Tuning a minibinder against archaeal elongation factor EF1B

Target sequence: MGKVLTRLKVFPEEGTDLNELLERVKSVPGNNTAKIEDYVFGVKIIIASFVCEDSAAHDFEEEVKKVPGVSEVQVEEVGLIT

Starting binder sequence: DEEVFEEFLERFSEIIREFRRFIDENGFSEEEKEALKEYFEKLFDEAKAASDPEDFDELLDRFMEEVEKEEDNEVRFLFRALIRALRKLLRAQ

Folding the sequences together gives this model.
């Protein structure tokens, strides 16, 4: 009955077109939000959130890590949003 | 020559201050902060011994090797970004 929100920091590979990467991240099923944000030293990252049913265990970290152009993924938050 | 190196040191200090502010402002765990502090202290101690840009570039190579062993994804990415920023600054001389 409840929904689970997973928010991720998505760290791009060097040289990746961030607008193209953003669209690829948005194409992952369950994507709720995605935006490019400033990080540090002029580097930009993507902050993305995903929603799934709490009964349907979903590893968004692993799914997003497989997206071309992603170097690393860090889970920022996982929580119920019913 | 001397003027160029002094300008590098000033820009290096600015990058280090930006790095420290970012760490303070971005909600790292105490465990993450301790790891970041250890890497920073090692870099700073070795940087004080560097006498020219080539020594500094070799320092950054060694530091990168240590950073690649870091298991925390964000800490590893953050130090890669720091090292790249410093290397870019060094090579802009």

The target was an archaeal protein containing the guanine nucleotide exchange domain of translation elongation factor EF1B. The site lay mostly on strands, where target Phe11, Pro12, Tyr39, Val40 and Val43 offered a largely nonpolar surface, joined by Phe41 in a loop. Target Lys9, Glu14 and the stretch from Ser71 to Glu76 supplied polar and charged groups. The 93-residue binder initially met the site with helices 1 and 4.

All structures and outcomes here were computed predictions, and none was measured. Each mutant was made by changing the best design so far and was then compared with it.

The Phe22→Trp + Phe77→Leu mutant had lower predicted affinity than the starting design. Binder Phe22, on helix 1, had rested against target Tyr39 and Val40, while binder Phe77, on helix 4, had met target Phe11, Pro12, Tyr39, Val43 and Ile45. Leucine may have covered that broad patch less well than an aromatic ring, but the mutant could not be placed reliably on the target.

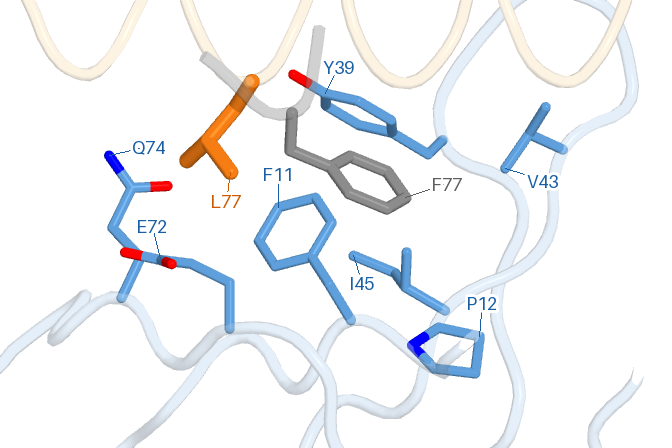
Phe77→Leu is shown near target Phe11, Pro12 and Tyr39, with the old side chain gray, the new one orange and target residues blue. In every panel, a dashed line is a polar contact in that particular model; some don't hold up in repeat predictions, and the text doesn't count them.

The predicted effect of Glu74→Asp + Arg80→Glu + Arg84→Phe on binding was strongly detrimental. These helix 4 residues had formed salt bridges with target Lys9, Glu72 and Glu14, respectively. No dependable complex emerged, but shortening the first side chain, reversing the second's charge and removing the third's could have disrupted each pairing.

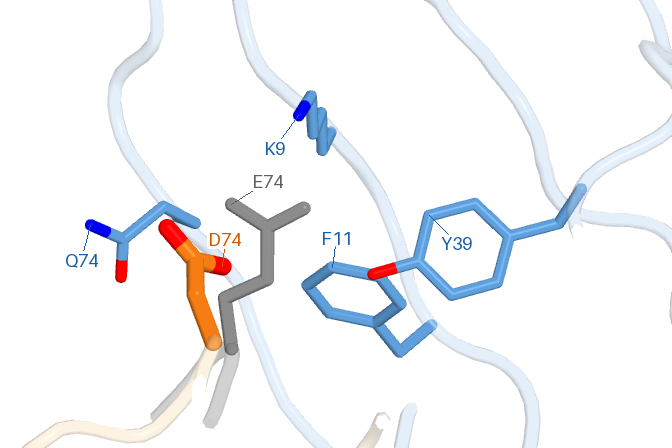
Glu74→Asp is shown near target Lys9, Phe11, Tyr39 and Gln74, with the mutant laid onto the earlier pose.

As for Ile15→Ala + Leu78→Glu, the binder was predicted to bind far worse. Binder Ile15, on helix 1, had touched target Phe41, and binder Leu78, on helix 4, had lain against target Tyr39. The new arrangement was uncertain. Alanine offers less nonpolar surface, and burying glutamate costs it favorable interactions with water, so either change could have hurt.

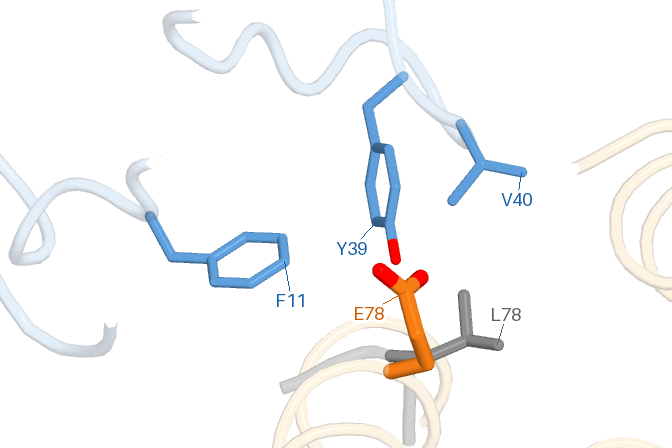
Leu78→Glu is shown near target Phe11, Tyr39 and Val40, with the mutant laid onto the earlier pose.

With Glu18→Leu + Phe22→Gln + Arg76→Lys, the modelled binder appeared to bind less tightly, and its placement was unclear. Leucine could not provide the side-chain hydrogen bond that binder Glu18, on helix 1, had made to the backbone of target Phe41, and glutamine lacked the ring that had met target Tyr39. Lysine kept the charge with which binder Arg76, on helix 4, had paired with target Glu72, making the helix 1 changes likelier causes.

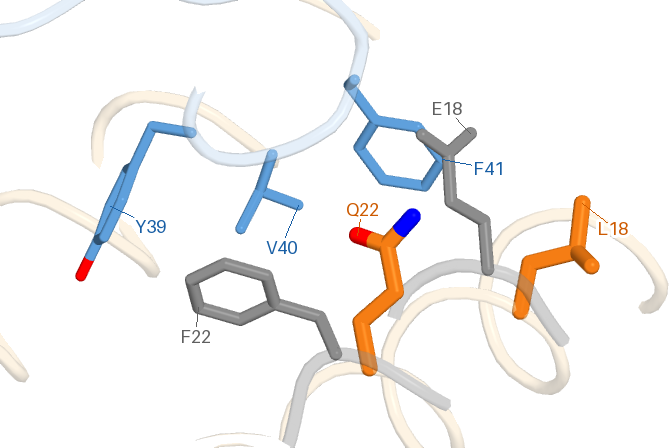
Phe22→Gln and Glu18→Leu are shown with target Tyr39, Val40 and Phe41.

Phe22→Trp + Asn73→Trp + Glu74→Gln was expected to leave the binder about as able to bind, so the starting design stayed. Binder Trp22 preserved the contacts with target Tyr39 and Val40. At the start of helix 4, Trp73 traded a hydrogen bond to the backbone of target Val73 for contact with target Phe11. Binder Gln74 lost the glutamate's packing and its bonds to target Lys9 and Tyr39, but hydrogen-bonded to target Gln74. Gains and losses may have balanced.

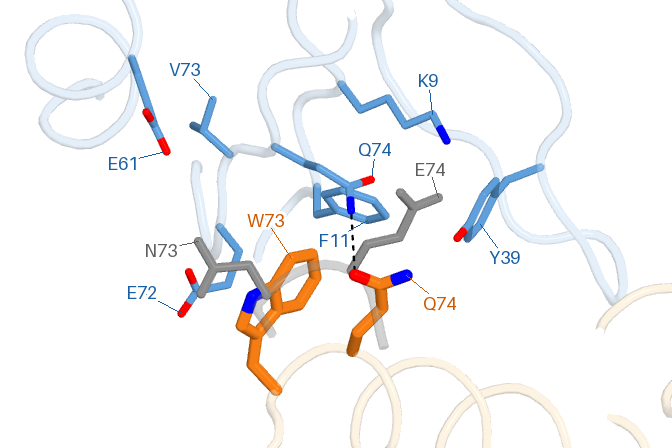
Glu74→Gln and Asn73→Trp are shown with target Lys9, Phe11, Tyr39, Glu72 and Gln74.

The Glu54→Arg + Asn73→Pro mutant was a better predicted binder and became the best design so far. Binder position 54, on helix 3, had no lasting target contact before or after. Binder Pro73 stayed against target Glu72 but gave up the hydrogen bond to target Val73, while binder Asp72 gained one to target Gln74. Proline often suits a helix's first turn and may have steadied this region, although its effect was not isolated.

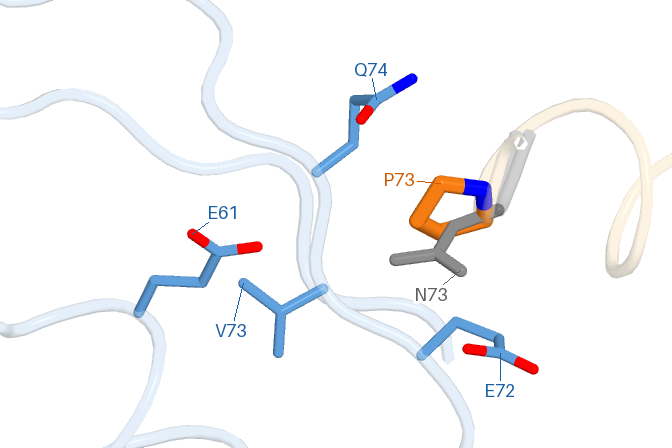
Asn73→Pro is shown beside target Glu72, Val73 and Gln74.

The predicted affinity of Glu32→Arg + Phe77→Tyr + Arg80→Lys was about the same as that of the best design so far, and the mutant was set aside. Binder Tyr77 gained a hydrogen bond to the backbone of target Pro12, but binder Lys80 lost the arginine's bonds to target Ser71 and Glu72, perhaps cancelling the gain. Position 32, on helix 2, made no consistent contact in either form.

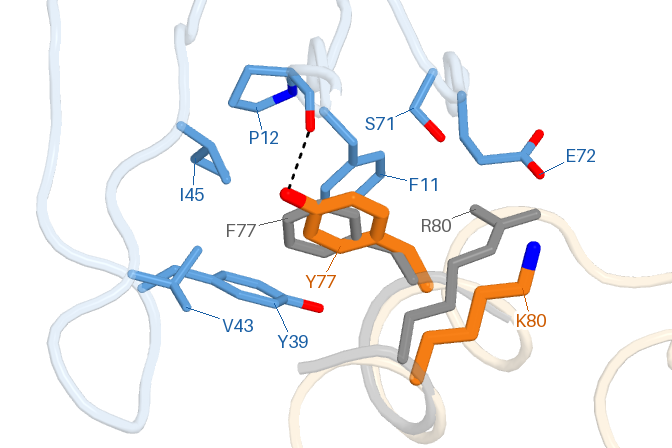
Phe77→Tyr and Arg80→Lys are shown with target Phe11, Pro12, Ser71 and Glu72.

The computed effect of Pro73→Ala + Arg76→Ile + Arg80→Glu on binding was severely detrimental. All the replaced residues had contacted target Glu72, the arginines through salt bridges. No reliable pose was found, but removing positive charges and adding a negative one beside that glutamate plausibly turned attraction into repulsion.

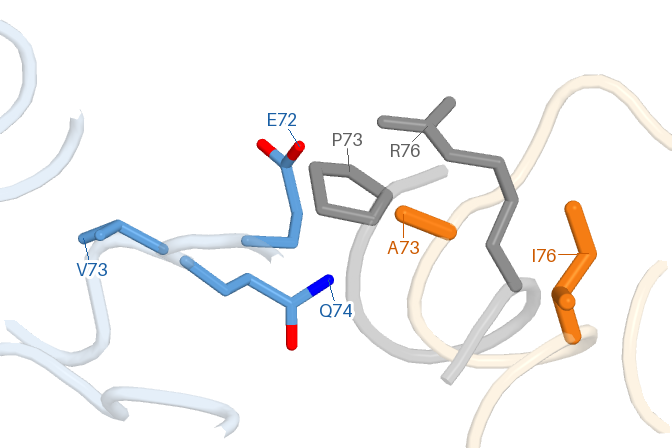
Pro73→Ala and Arg76→Ile are shown beside target Glu72, Val73 and Gln74.

As for Phe19→Leu + Glu32→Arg + Ala81→Leu, the binder ended up binding better in the prediction, and all three changes were carried forward. On helix 4, Ala81 had only grazed target Phe41 and Val43, whereas leucine settled against both and against target Tyr39, probably filling spare space. Leu19, on helix 1, kept the contact with target Phe41, and binder Arg32 just reached target Gln74.

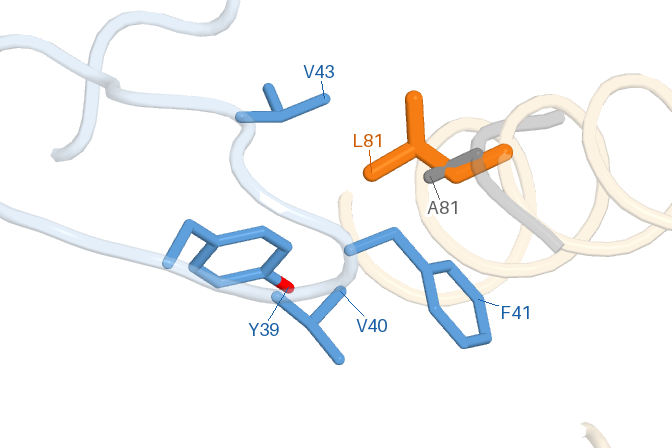
Ala81→Leu is shown with target Tyr39, Val40, Phe41 and Val43.

With Phe28→Glu + Asp72→Gln + Pro73→Leu, the binder was predicted to bind far less tightly. In the binder's loops, Phe28 had brushed target Tyr39 and Asp72 had hydrogen-bonded to target Gln74. Binder Pro73 had lain along target Glu72 to Gln74. Losing its rigidity or placing a charge near target Tyr39 may have mattered, but the modelled complex was too uncertain to tell.

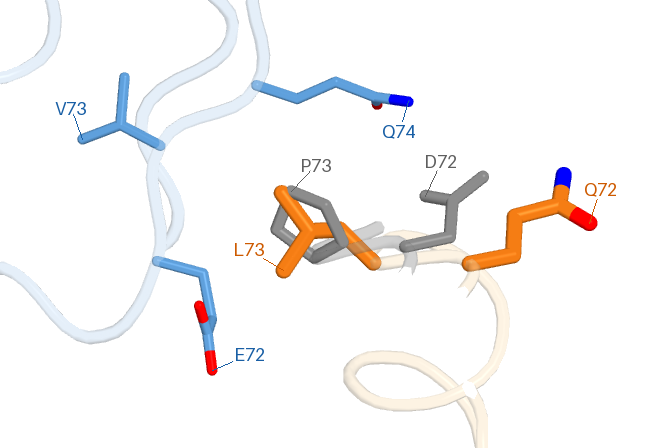
Pro73→Leu and Asp72→Gln are shown beside target Glu72, Val73 and Gln74.

Asp1→Ser + Glu31→Arg + Phe77→Tyr was expected to leave the binder better able to bind, and these changes were kept. Neither the binder's first residue nor position 31, on helix 2, held a target contact before or after. Binder Tyr77 exchanged contacts with target Val43 and Ile45 for Ser71 and Glu72, and again hydrogen-bonded to the backbone of target Pro12. With binder Arg80 retained this time, the added hydroxyl was a plausible source of the gain.

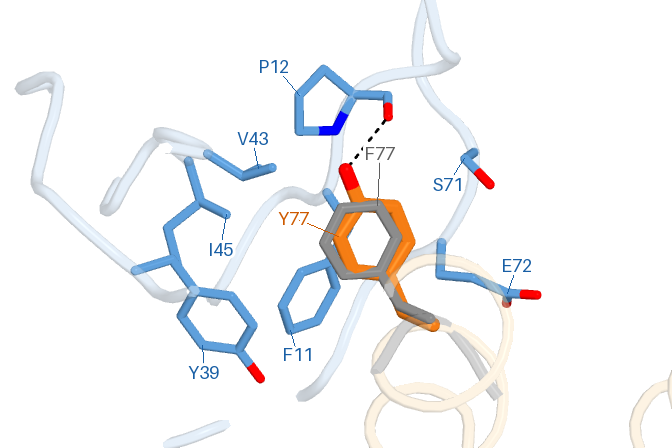
Phe77→Tyr is shown among target Phe11, Pro12, Tyr39, Ser71 and Glu72.

The Glu18→Asp + Leu81→Ile + Arg84→Leu mutant was a worse predicted binder than the best design so far. The shorter binder Asp18 lost touch with target Phe41, and binder Leu84 still met target Glu14 but could not form a salt bridge. Binder Ile81 kept the leucine's partners, so the other changes seemed likelier explanations.

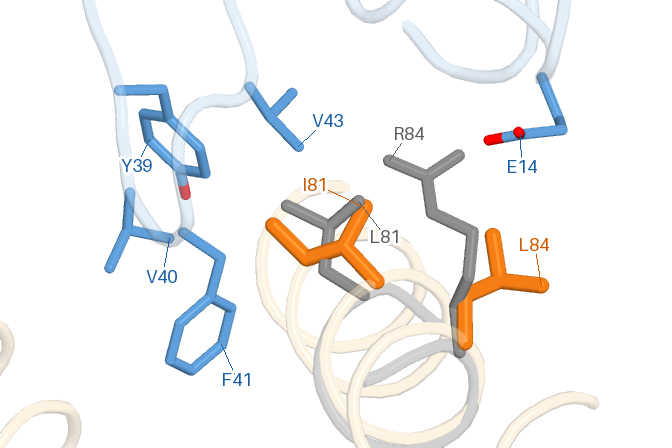
Leu81→Ile and Arg84→Leu are shown with target Glu14, Tyr39, Phe41 and Val43.

The computed affinity of Pro73→His + Arg76→His + Tyr77→Phe + Leu82→Gln was much lower. These helix 4 changes removed the proline, the arginine paired with target Glu72, the hydroxyl near target Pro12 and a nonpolar neighbor of target Phe41. Any of them could have contributed, and there was no trustworthy pose to inspect.

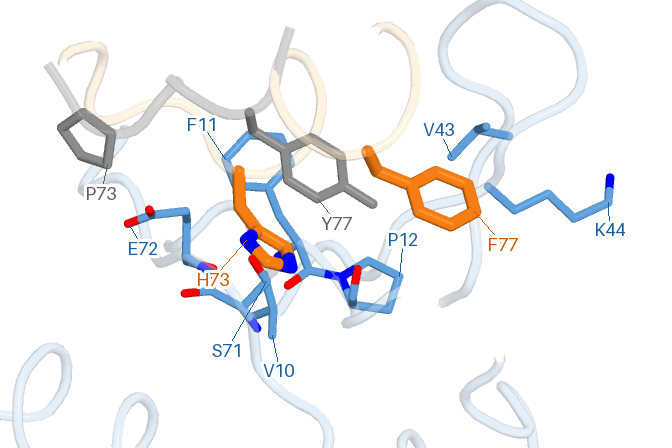
Tyr77→Phe and Pro73→His are shown near target Phe11, Pro12, Ser71 and Glu72, with the mutant laid onto the earlier pose.

The predicted effect of Val67→Ala + Lys69→Tyr + Asp72→Glu + Ala85→Glu on binding was favorable, and this became the best design so far. Positions 67 and 69, on helix 3, made no persistent target contact, and binder Glu72 only skimmed target Gln74, as the aspartate by then had. On helix 4, Glu85 reached target Phe41, while Leu82 eased away from it. Elsewhere, binder Arg32 gained a salt bridge with target Glu76, binder Leu19 met target Val40, and binder Glu74 made a backbone hydrogen bond to target Gln74. This suggested a small repositioning, which no single change explained.

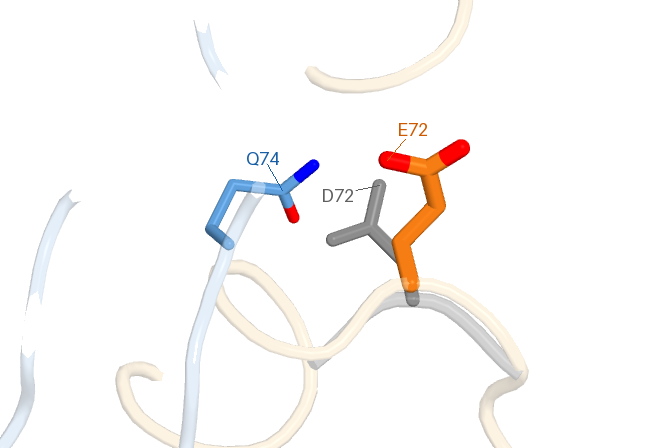
Asp72→Glu is shown beside target Gln74.

As for Glu74→Asp + Arg80→Glu + Leu82→Ala, the binder was computed to bind far worse. Binder Asp74 no longer reached target Lys9 or Tyr39, and binder Glu80 lost the bonds to target Ser71 and Glu72. The salt bridge to target Glu76 also disappeared. Binder position 82 had only marginal contact with target Phe41 either way, so the lost polar interactions probably mattered more.

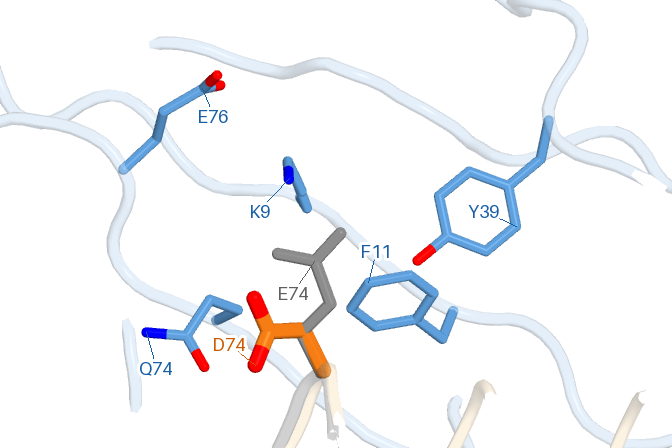
Glu74→Asp is shown with target Lys9, Phe11, Tyr39, Gln74 and Glu76.

With Leu19→Ile + Pro73→Val + Leu78→Met, the modelled binder appeared to bind less tightly. Binder Ile19 lost target Val40, and binder Val73 left target Val73 and Gln74 for Phe11, while binder Met78 stayed against target Tyr39. Binder Arg32 also lost its salt bridge, suggesting that local changes in shape had disturbed the wider fit.

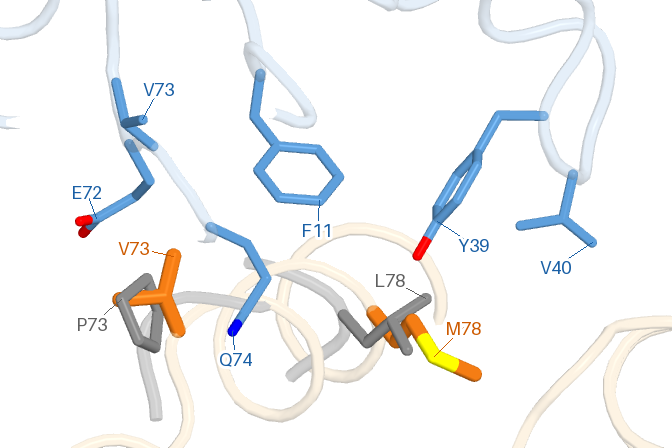
Pro73→Val and Leu78→Met are shown with target Phe11, Tyr39, Glu72, Val73 and Gln74.

Glu18→Asp + Pro73→Phe + Arg76→Tyr + Arg80→Gln was expected to leave the binder much less able to bind. Binder Tyr76 and Gln80 made no stable target contact, depriving target Glu72 of its salt bridges, a likely cost. Binder Phe73 also lost target Val73 and Gln74, and binder Asp18 scarcely reached target Phe41.

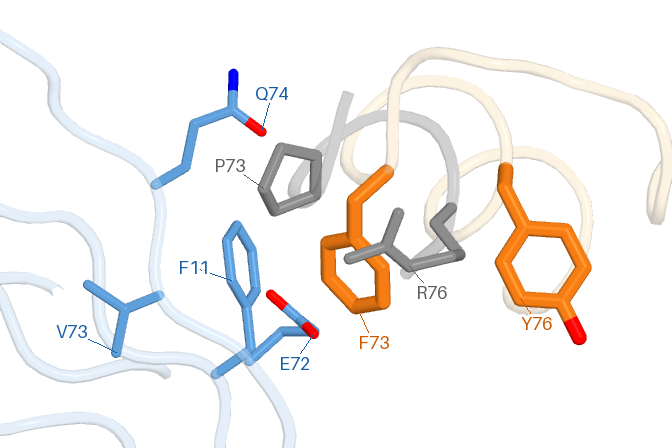
Pro73→Phe and Arg76→Tyr are shown with target Phe11, Glu72, Val73 and Gln74.

The Phe22→Val + Pro73→Val mutant was a far worse predicted binder than the best design so far. Binder Val22 kept target Val40 but lost Tyr39, and binder Val73 touched only target Glu72. The salt bridge from binder Arg32 vanished again. Valine seemed too small to replace the ring and poorly shaped to replace the proline, though the effects were not separated.

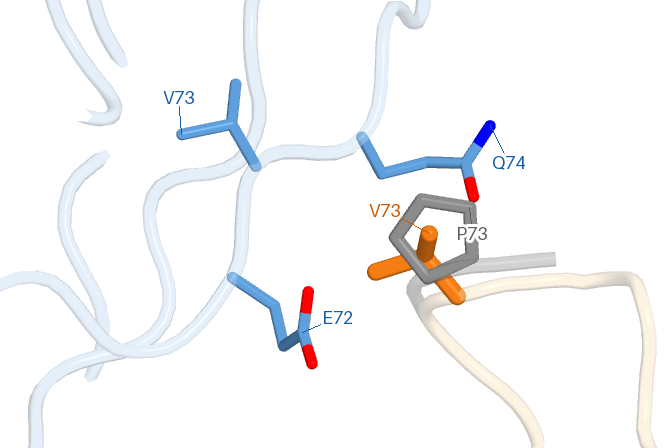
Pro73→Val is shown beside target Glu72, Val73 and Gln74.

The best design overall was therefore the one completed by Val67→Ala + Lys69→Tyr + Asp72→Glu + Ala85→Glu. It also carried Asp1→Ser + Phe19→Leu + Glu31→Arg + Glu32→Arg + Glu54→Arg + Asn73→Pro + Phe77→Tyr + Ala81→Leu. Its interface was modelled with confidence, and its predicted binding was far better than that of the starting design.

Final binder sequence: SEEVFEEFLERFSEIIRELRRFIDENGFSERRKEALKEYFEKLFDEAKAASDPRDFDELLDRFMEEAEYEEEPEVRYLFRLLIRELRKLLRAQ

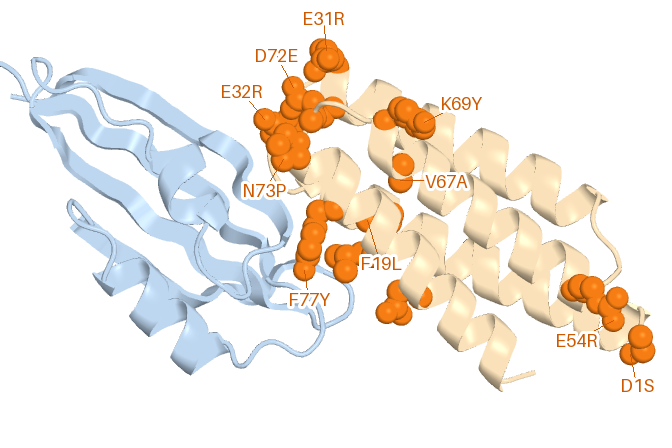
The whole final complex is shown with the target pale blue, the binder pale orange and side chains that differ from the start as orange spheres.

Against this target, the predictions favored nonpolar cover for Tyr39, Val40, Phe41 and Val43, supplied by binder Ile15, Leu19, Leu78, Leu81 and an aromatic ring at 22, with the long side chains of binder Glu18 and Glu85 also against target Phe41. They favored proline at binder position 73 and, at 77, a tyrosine that could both meet target Phe11 and hydrogen-bond to the backbone of target Pro12. Around this core they favored long, complementary charged side chains: binder Arg76 and Arg80 for target Glu72, binder Arg84 for target Glu14, binder Arg32 for target Glu76, and binder Glu74 for target Lys9, although glutamine at 74 was tolerated in one mutant. Because changes always came in groups, each preference remained an inference. The predictions argued most consistently against binders with a negative charge at 80, a short aspartate at 18 or 74, no aromatic ring at 22, or a replacement for Pro73 or Arg76.